# Fitting a minibinder around a phenylalanine

A phenylalanine sits on a helical stretch of a cyclophilin TM1367-like domain-containing protein from Nitrososphaerota, with a proline and several arginines nearby. This patch is the site for a 66-residue minibinder.

The target, possibly one domain of the full protein: MLMRSLSRIPIRVEFERVGEYQGEFVRFYAPITVQQLLKLLPIEGAAARWDYAIYFQIDLRRGAEREVKQVKAGDILYWPPSQYLVIAYKDAIPPAQMVKVGRLKGDLSKLQNLRPGARVRITKLE

The starting binder: GVYRVKIWVDVKKYPYFAINAELYGAEVKREGDIVIAVMDLPEEDIEDAKALIKDYGAKSEIKRIQ

In silico complex, binder last:
């Protein structure tokens, strides 16, 4: 018998020409921000890369609900200053105001090869 | 297993905790300056719940109920 998590919301993340990953938004990390992200699904954008993550702009204006001081590979984060959704493929020390909102599963090393402007699409799994 | 998680939070320190707890799906009661949140969680959520409790510095109880 499966018990549904109150906190973990399963998602699918598709990266153009790289593939599909499963992950989750996690309400415990930032419940208000996660609730707003759920209302925005499906989320799409054209990605760019930092040295440790891909990012793209989303239509969410919200302050830093719970700042984190470290990013781990697999983290899904929201960065208020530029309204970026951020998906990390390496561990790093982030800029201020970075908010963790979820995690992506699997081997993320291929994200280092994502072409500039590649489409990213996030949908809720039922 | 399934665990019952109970959290006591001082609203003077965290005035938005009750709203957050309702978003988690917890049962919430307020007694003066203390908000009490109760939720039943699968084992896979327990490490996330412990991290949340640590971030609030909150009194808590975690009991296995199944």
């Amino acid at each position: 018998m499966l018990m549904r998590s109150l906190s973990r919301i399963p998602i699918r993340v598709e990266f153009e020409r790289v593939g599909e990953y499963q992950g989750e938004f996690v309400r415990f990390y930032a419940p208000i921000t996660v609730q707003q992200l759920l209302k925005l699904l499906p989320i799409e954008g054209a990605a760019a890369r930092w040295d440790y993550a891909i990012y793209f702009q989303i239509d969410l204006r919200r302050g830093a609900e719970r700042e984190v001081k470290q990013v781990k590979a697999g983290d899904i984060l929201y960065w208020p200053p530029s309204q970026y959704l951020v998906i990390a493929y390496k561990d790093a020390i982030p800029p201020a105001q970075m908010v963790k909102v979820g995690r992506l599963k699997g081997d993320l090393s291929k994200l280092q090869n994502l072409r500039p402007g590649a489409r990213v699409r996030i949908t809720k799994l039922e | 297993g399934v665990y019952r998680v109970k959290i006591w939070v001082d609203v003077k320190k965290y005035p938005y905790f009750a709203i957050n707890a309702e978003l988690y799906g917890a049962e919430v009661k307020r007694e003066g300056d203390i908000v009490i949140a109760v939720m039943d969680l699968p084992e896979e959520d327990i490490e996330d719940a412990k991290a949340l409790i640590k971030d609030y510095g909150a009194k808590s109880e975690i009991k296995r109920i199944q």

All structures, and every verdict on whether binding rises, falls or holds, are computed rather than measured. Each mutant is made from the baseline, the best design so far, and compared with it. Mutations are always in the binder.

## The second helix and its surroundings

Problem: Binder L52, in the second helix, rests on target F28, while I65, in the fourth strand, has no lasting target contact. What does L52F+I65L do?

Solution: The pair is predicted to be tolerated, and the baseline stays. F52 touches target F28 and P31, but binder L23 loses P31, so gains and losses may cancel.

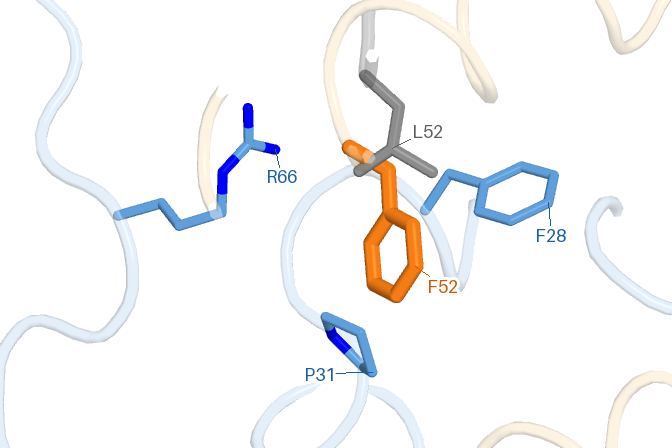
L52F, with the old side chain in gray, the new one in orange, and target F28, P31 and R66 in blue. Here and below, any dashes link polar atoms that lie close in one sampled model; the discussion ignores those that don't recur across predictions.

Problem: Binder V35, in the third strand, lies off the interface, and A49, in the second helix, grazes target F28. How does V35I+A49R fare?

Solution: It underperforms badly in silico, with no reliable placement on the target. A long, charged arginine may crowd F28, though neither mutation is tested alone.

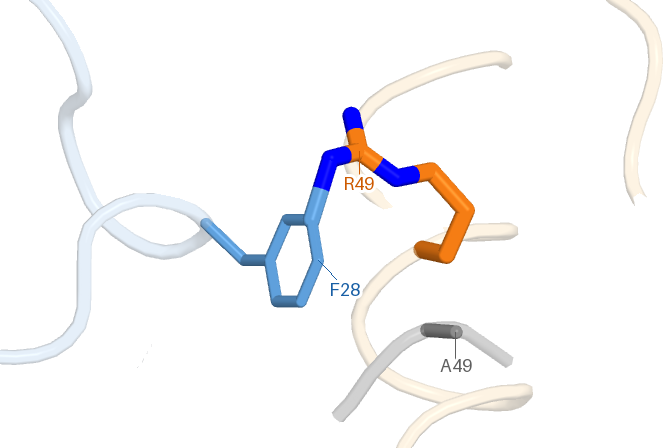
A49R beside target F28.

Problem: In the binder's first helix, L23 covers target P31, I32 and Q35. In its second, D45 hydrogen-bonds to target S5 and forms a salt bridge with R8. What follows from L23F+D45V?

Solution: The mutant is a far poorer predicted binder and has no dependable pose. Valine cannot make those polar bonds, and phenylalanine may be too bulky; either could be responsible.

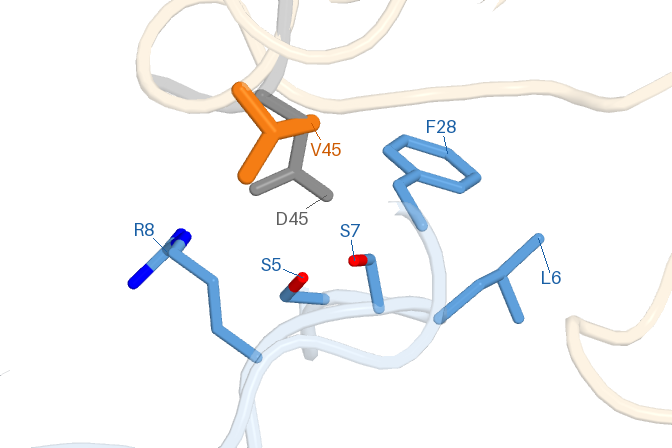
D45V laid onto the baseline pose, near target S5, R8 and F28.

Problem: Binder D48, in the second helix, lies against target F28 and pairs with the charge of R103. What is the effect of D48E?

Solution: It is predicted to be severely damaging, leaving the docking uncertain. The charge is unchanged, so the extra methylene probably misplaces the carboxylate.

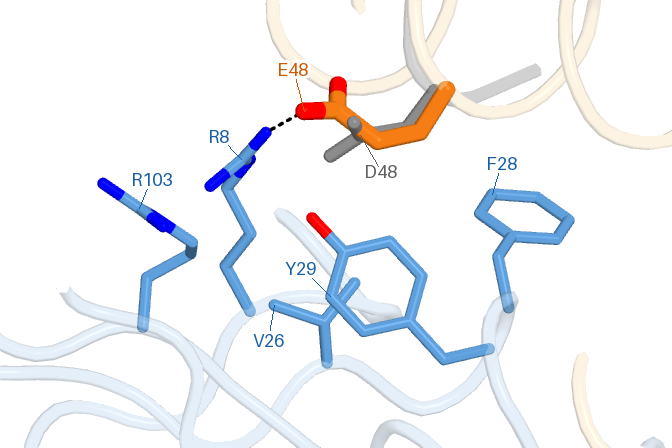
D48E among target R8, F28, Y29 and R103.

## The sheet and the helices beside it

Problem: Binder L41, in the third strand, contacts target L6 and F28, and binder A49 skims the same ring. What happens with L41K+A49R?

Solution: The pair heavily underperforms in silico, and no convincing complex emerges. Both mutations bring positive charge to a hydrophobic patch flanked by arginines, which is likely costly.

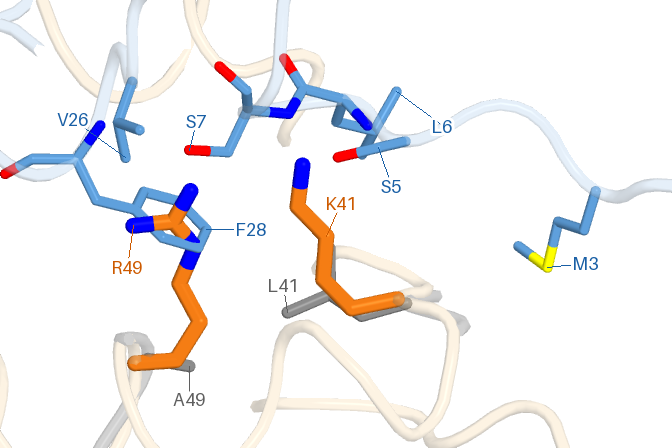
L41K+A49R laid onto the baseline pose, near target L6, V26 and F28.

Problem: Binder M39, also in the third strand, leans on target F28. How does M39W compare?

Solution: It is a poorer predicted binder, with no trustworthy pose. A rigid indole may not fit where flexible methionine does.

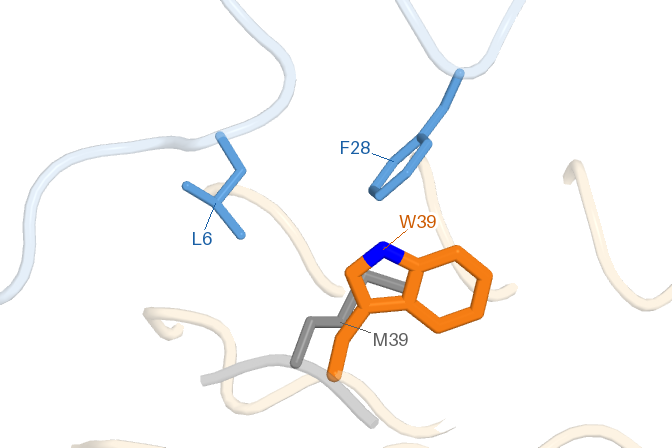
M39W near target L6 and F28.

Problem: Binder Y24, in the first helix, spreads across target R27, F28 and P31. What does Y24A do?

Solution: The mutation is predicted to be damaging, and the binder's placement becomes unclear. Removing the ring probably sacrifices a broad packing surface.

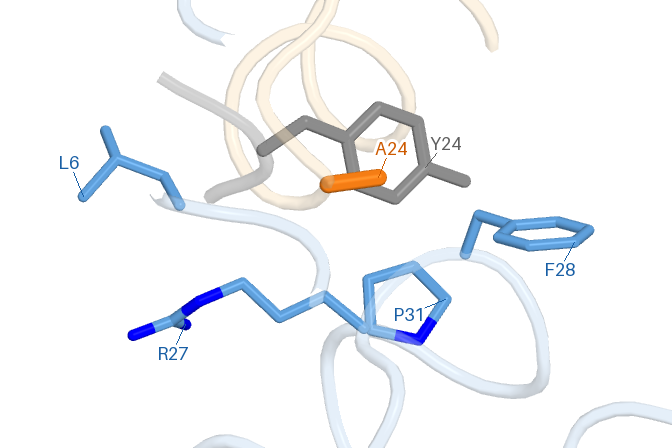
Y24A with target L6, R27, F28 and P31.

Problem: Binder V2, in the first strand, meets target M3. What comes of V2I?

Solution: Predicted binding is about the same, so the baseline keeps valine. Isoleucine also meets M3, and its extra carbon seems to add little.

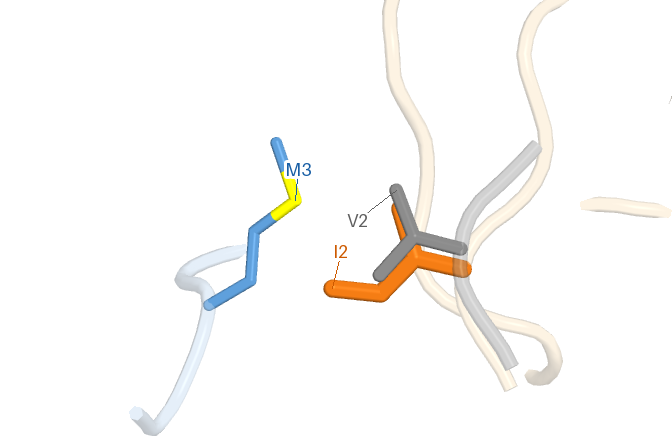
V2I beside target M3.

## Along the second helix and beyond

Problem: D48L puts a hydrophobic side chain of similar size where the binder's aspartate meets target F28 and R103. How does it fare?

Solution: It is a much poorer predicted binder, without a reliable pose. Leucine cannot form a salt bridge. Together with D48E, this suggests that both charge and short reach matter here.

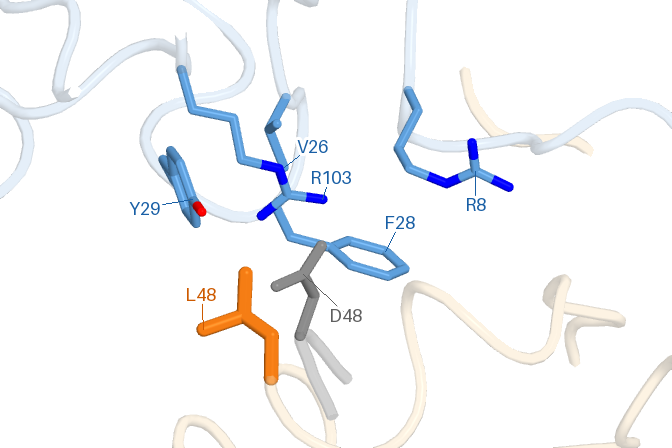
D48L laid onto the baseline pose, near target R8, F28 and R103.

Problem: Binder G25, in a loop, brushes target L6, while binder D45 bonds with target S5 and R8. What about G25F+D45E?

Solution: The pair is predicted to be highly damaging, and docking is unresolved. Replacing glycine could strain the loop, or the longer acid could overshoot its partners.

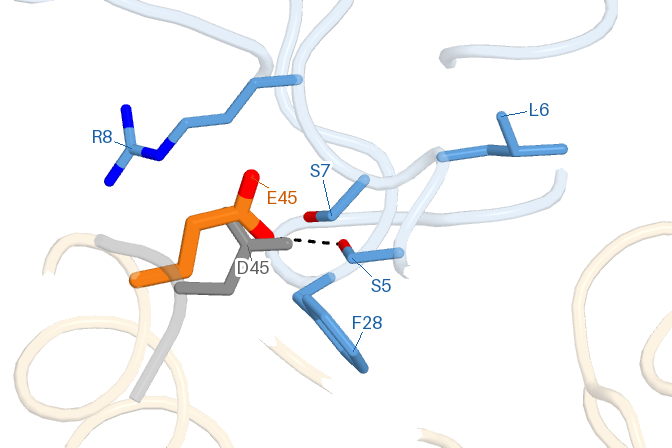
D45E near target S5, R8 and F28.

Problem: Binder A51 lies in the second helix and makes no persistent target contact. Does A51N change anything?

Solution: It is predicted to be advantageous, and this mutant becomes the baseline. N51 has no stable target partner either, so the contacts do not explain the gain.

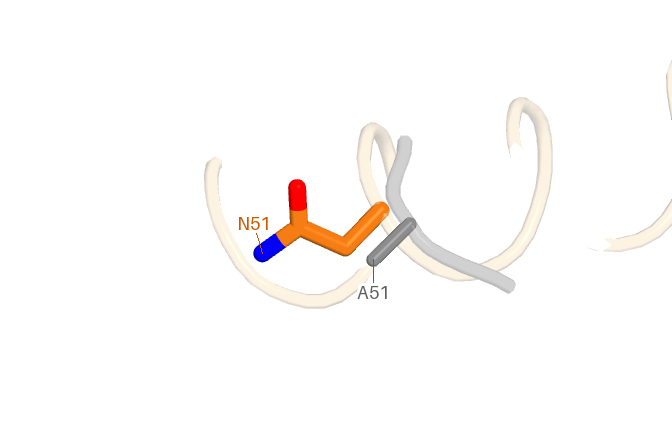
A51N, with no target residue near enough to draw.

Problem: Binder S60, in the fourth strand, is also off the interface. What does S60A do?

Solution: It performs like the baseline in silico and is not kept. Alanine stays clear of the target too, and the hydroxyl appears dispensable.

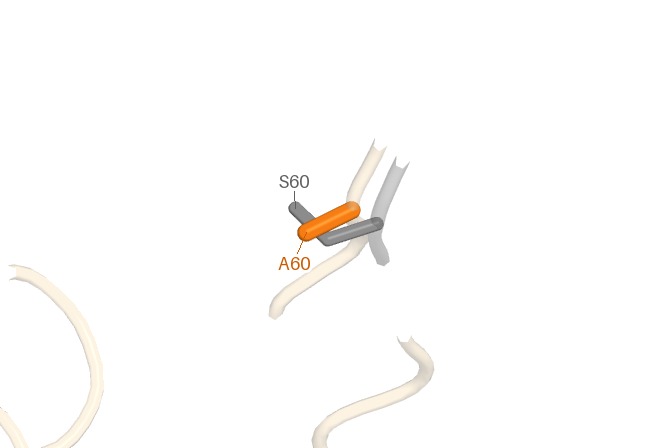
S60A, with no target residue close by.

Problem: In the binder's second helix, E44 just reaches target R8, and D48 engages target F28 and R103. How does E44Q+D48P perform?

Solution: It underperforms by a wide margin in silico, with no credible pose. Two negative charges vanish beside target arginines, and proline may distort the helix, but these effects cannot be separated.

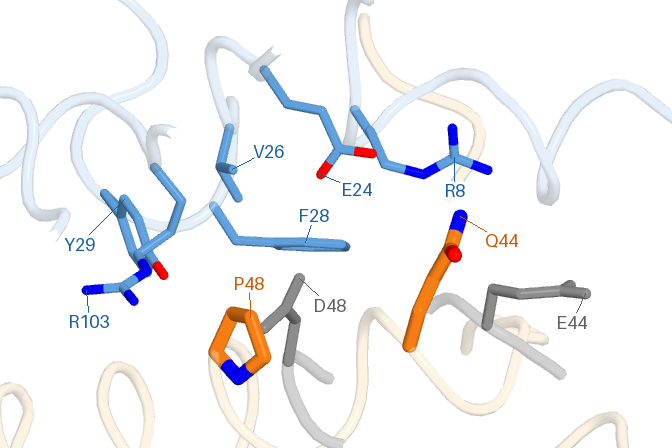
E44Q+D48P near target R8, F28, Y29 and R103.

## The first helix

Problem: Binder P15, early in the first helix, has no consistent target contact. What follows from P15K?

Solution: The mutant is a poorer predicted binder. K15 finds no partner, and binder L23 slips off target P31. Proline may help set the helix's position.

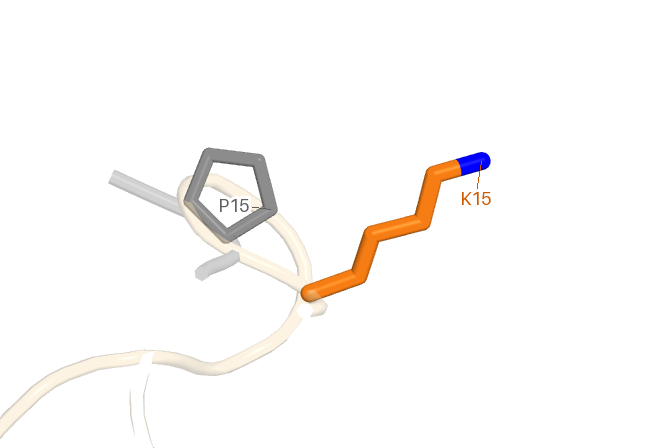
P15K, with no target residue within drawing range.

Problem: Further along this helix, binder N20 touches target P31, while E22 has no regular partner on the target. What does N20L+E22D do?

Solution: It greatly outperforms the baseline in silico and replaces it. The pose shifts: L20 lies against target R27, F28 and P31, while D22 stays off the interface. Binder Y16 gains target I32 and E65, and binder I19 gains I32. Meanwhile binder L23 gives up P31 and I32, and binder Y24 leaves R27. Leucine plausibly suits this nonpolar patch better than an amide, though E22D may contribute.

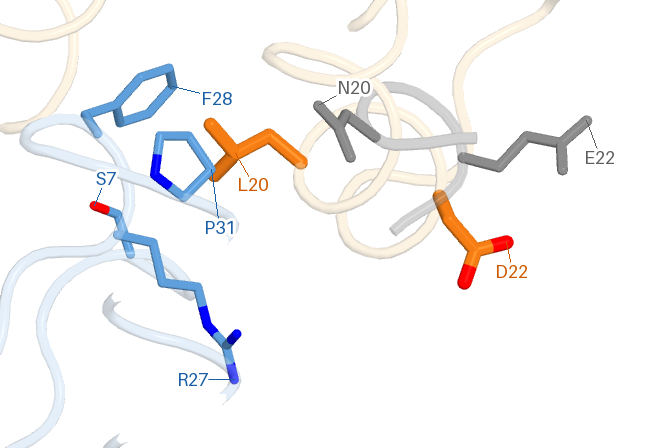
N20L+E22D, with the old binder laid onto the new pose, near target S7, R27, F28 and P31.

Problem: Binder P15 now grazes target I32, and binder Y16 rests on I32 and E65. How does P15A+Y16A compare?

Solution: It is predicted to be tolerated, but is not carried forward. A15 still grazes I32, A16 touches target P31 and I32, and binder I19 picks up P31. This packing may offset the lost ring.

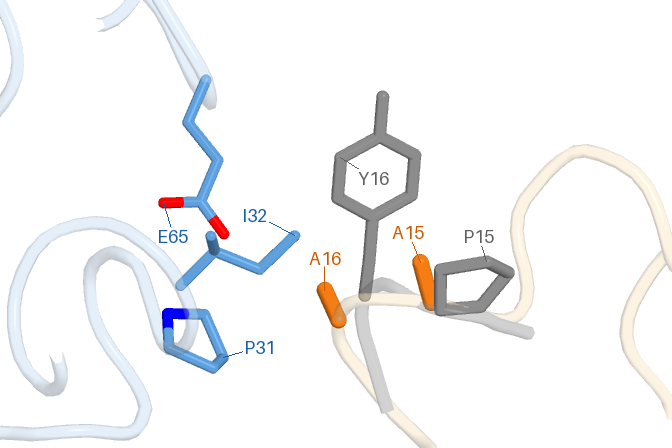
P15A+Y16A near target P31, I32 and E65.

## The whole interface

The best design carries N20L+E22D+A51N and is a far better predicted binder than the start: GVYRVKIWVDVKKYPYFAILADLYGAEVKREGDIVIAVMDLPEEDIEDAKNLIKDYGAKSEIKRIQ

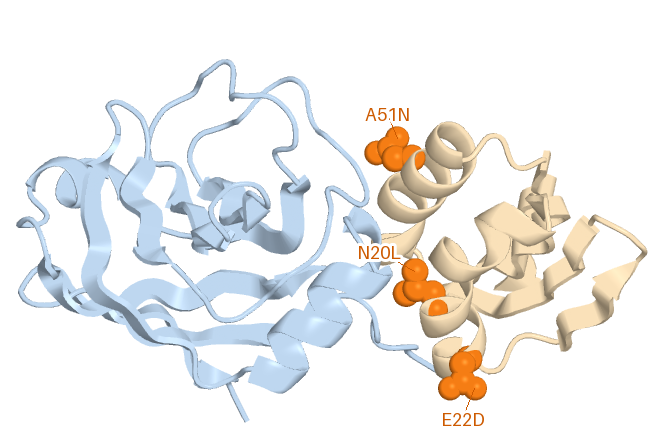
The final complex, with the target in pale blue, the binder in pale orange, and side chains that differ from the start as orange spheres.

The predictions favor a mostly hydrophobic cradle for target F28 and P31, built from binder L20, L41, A49 and L52. They also prefer methionine to tryptophan at binder position 39, and tyrosine to alanine at 24, where it ends up hydrogen-bonded to the backbone of target L6 and S7.

Around that cradle they favor short acids. The clearest case is binder D48, which pairs with target R103 at first and R8 in the final model. Binder D45 hydrogen-bonds to target S5, though it is only mutated alongside other positions, and the untested binder D55 pairs with target R66.

Binder positions 2, 16, 52, 60 and 65 accept the replacements tried, while A51N and P15K show that residues off the interface can still move predicted binding. The models argue against lengthening or neutralizing D48, and against pushing a tryptophan or, probably, a positive charge toward target F28.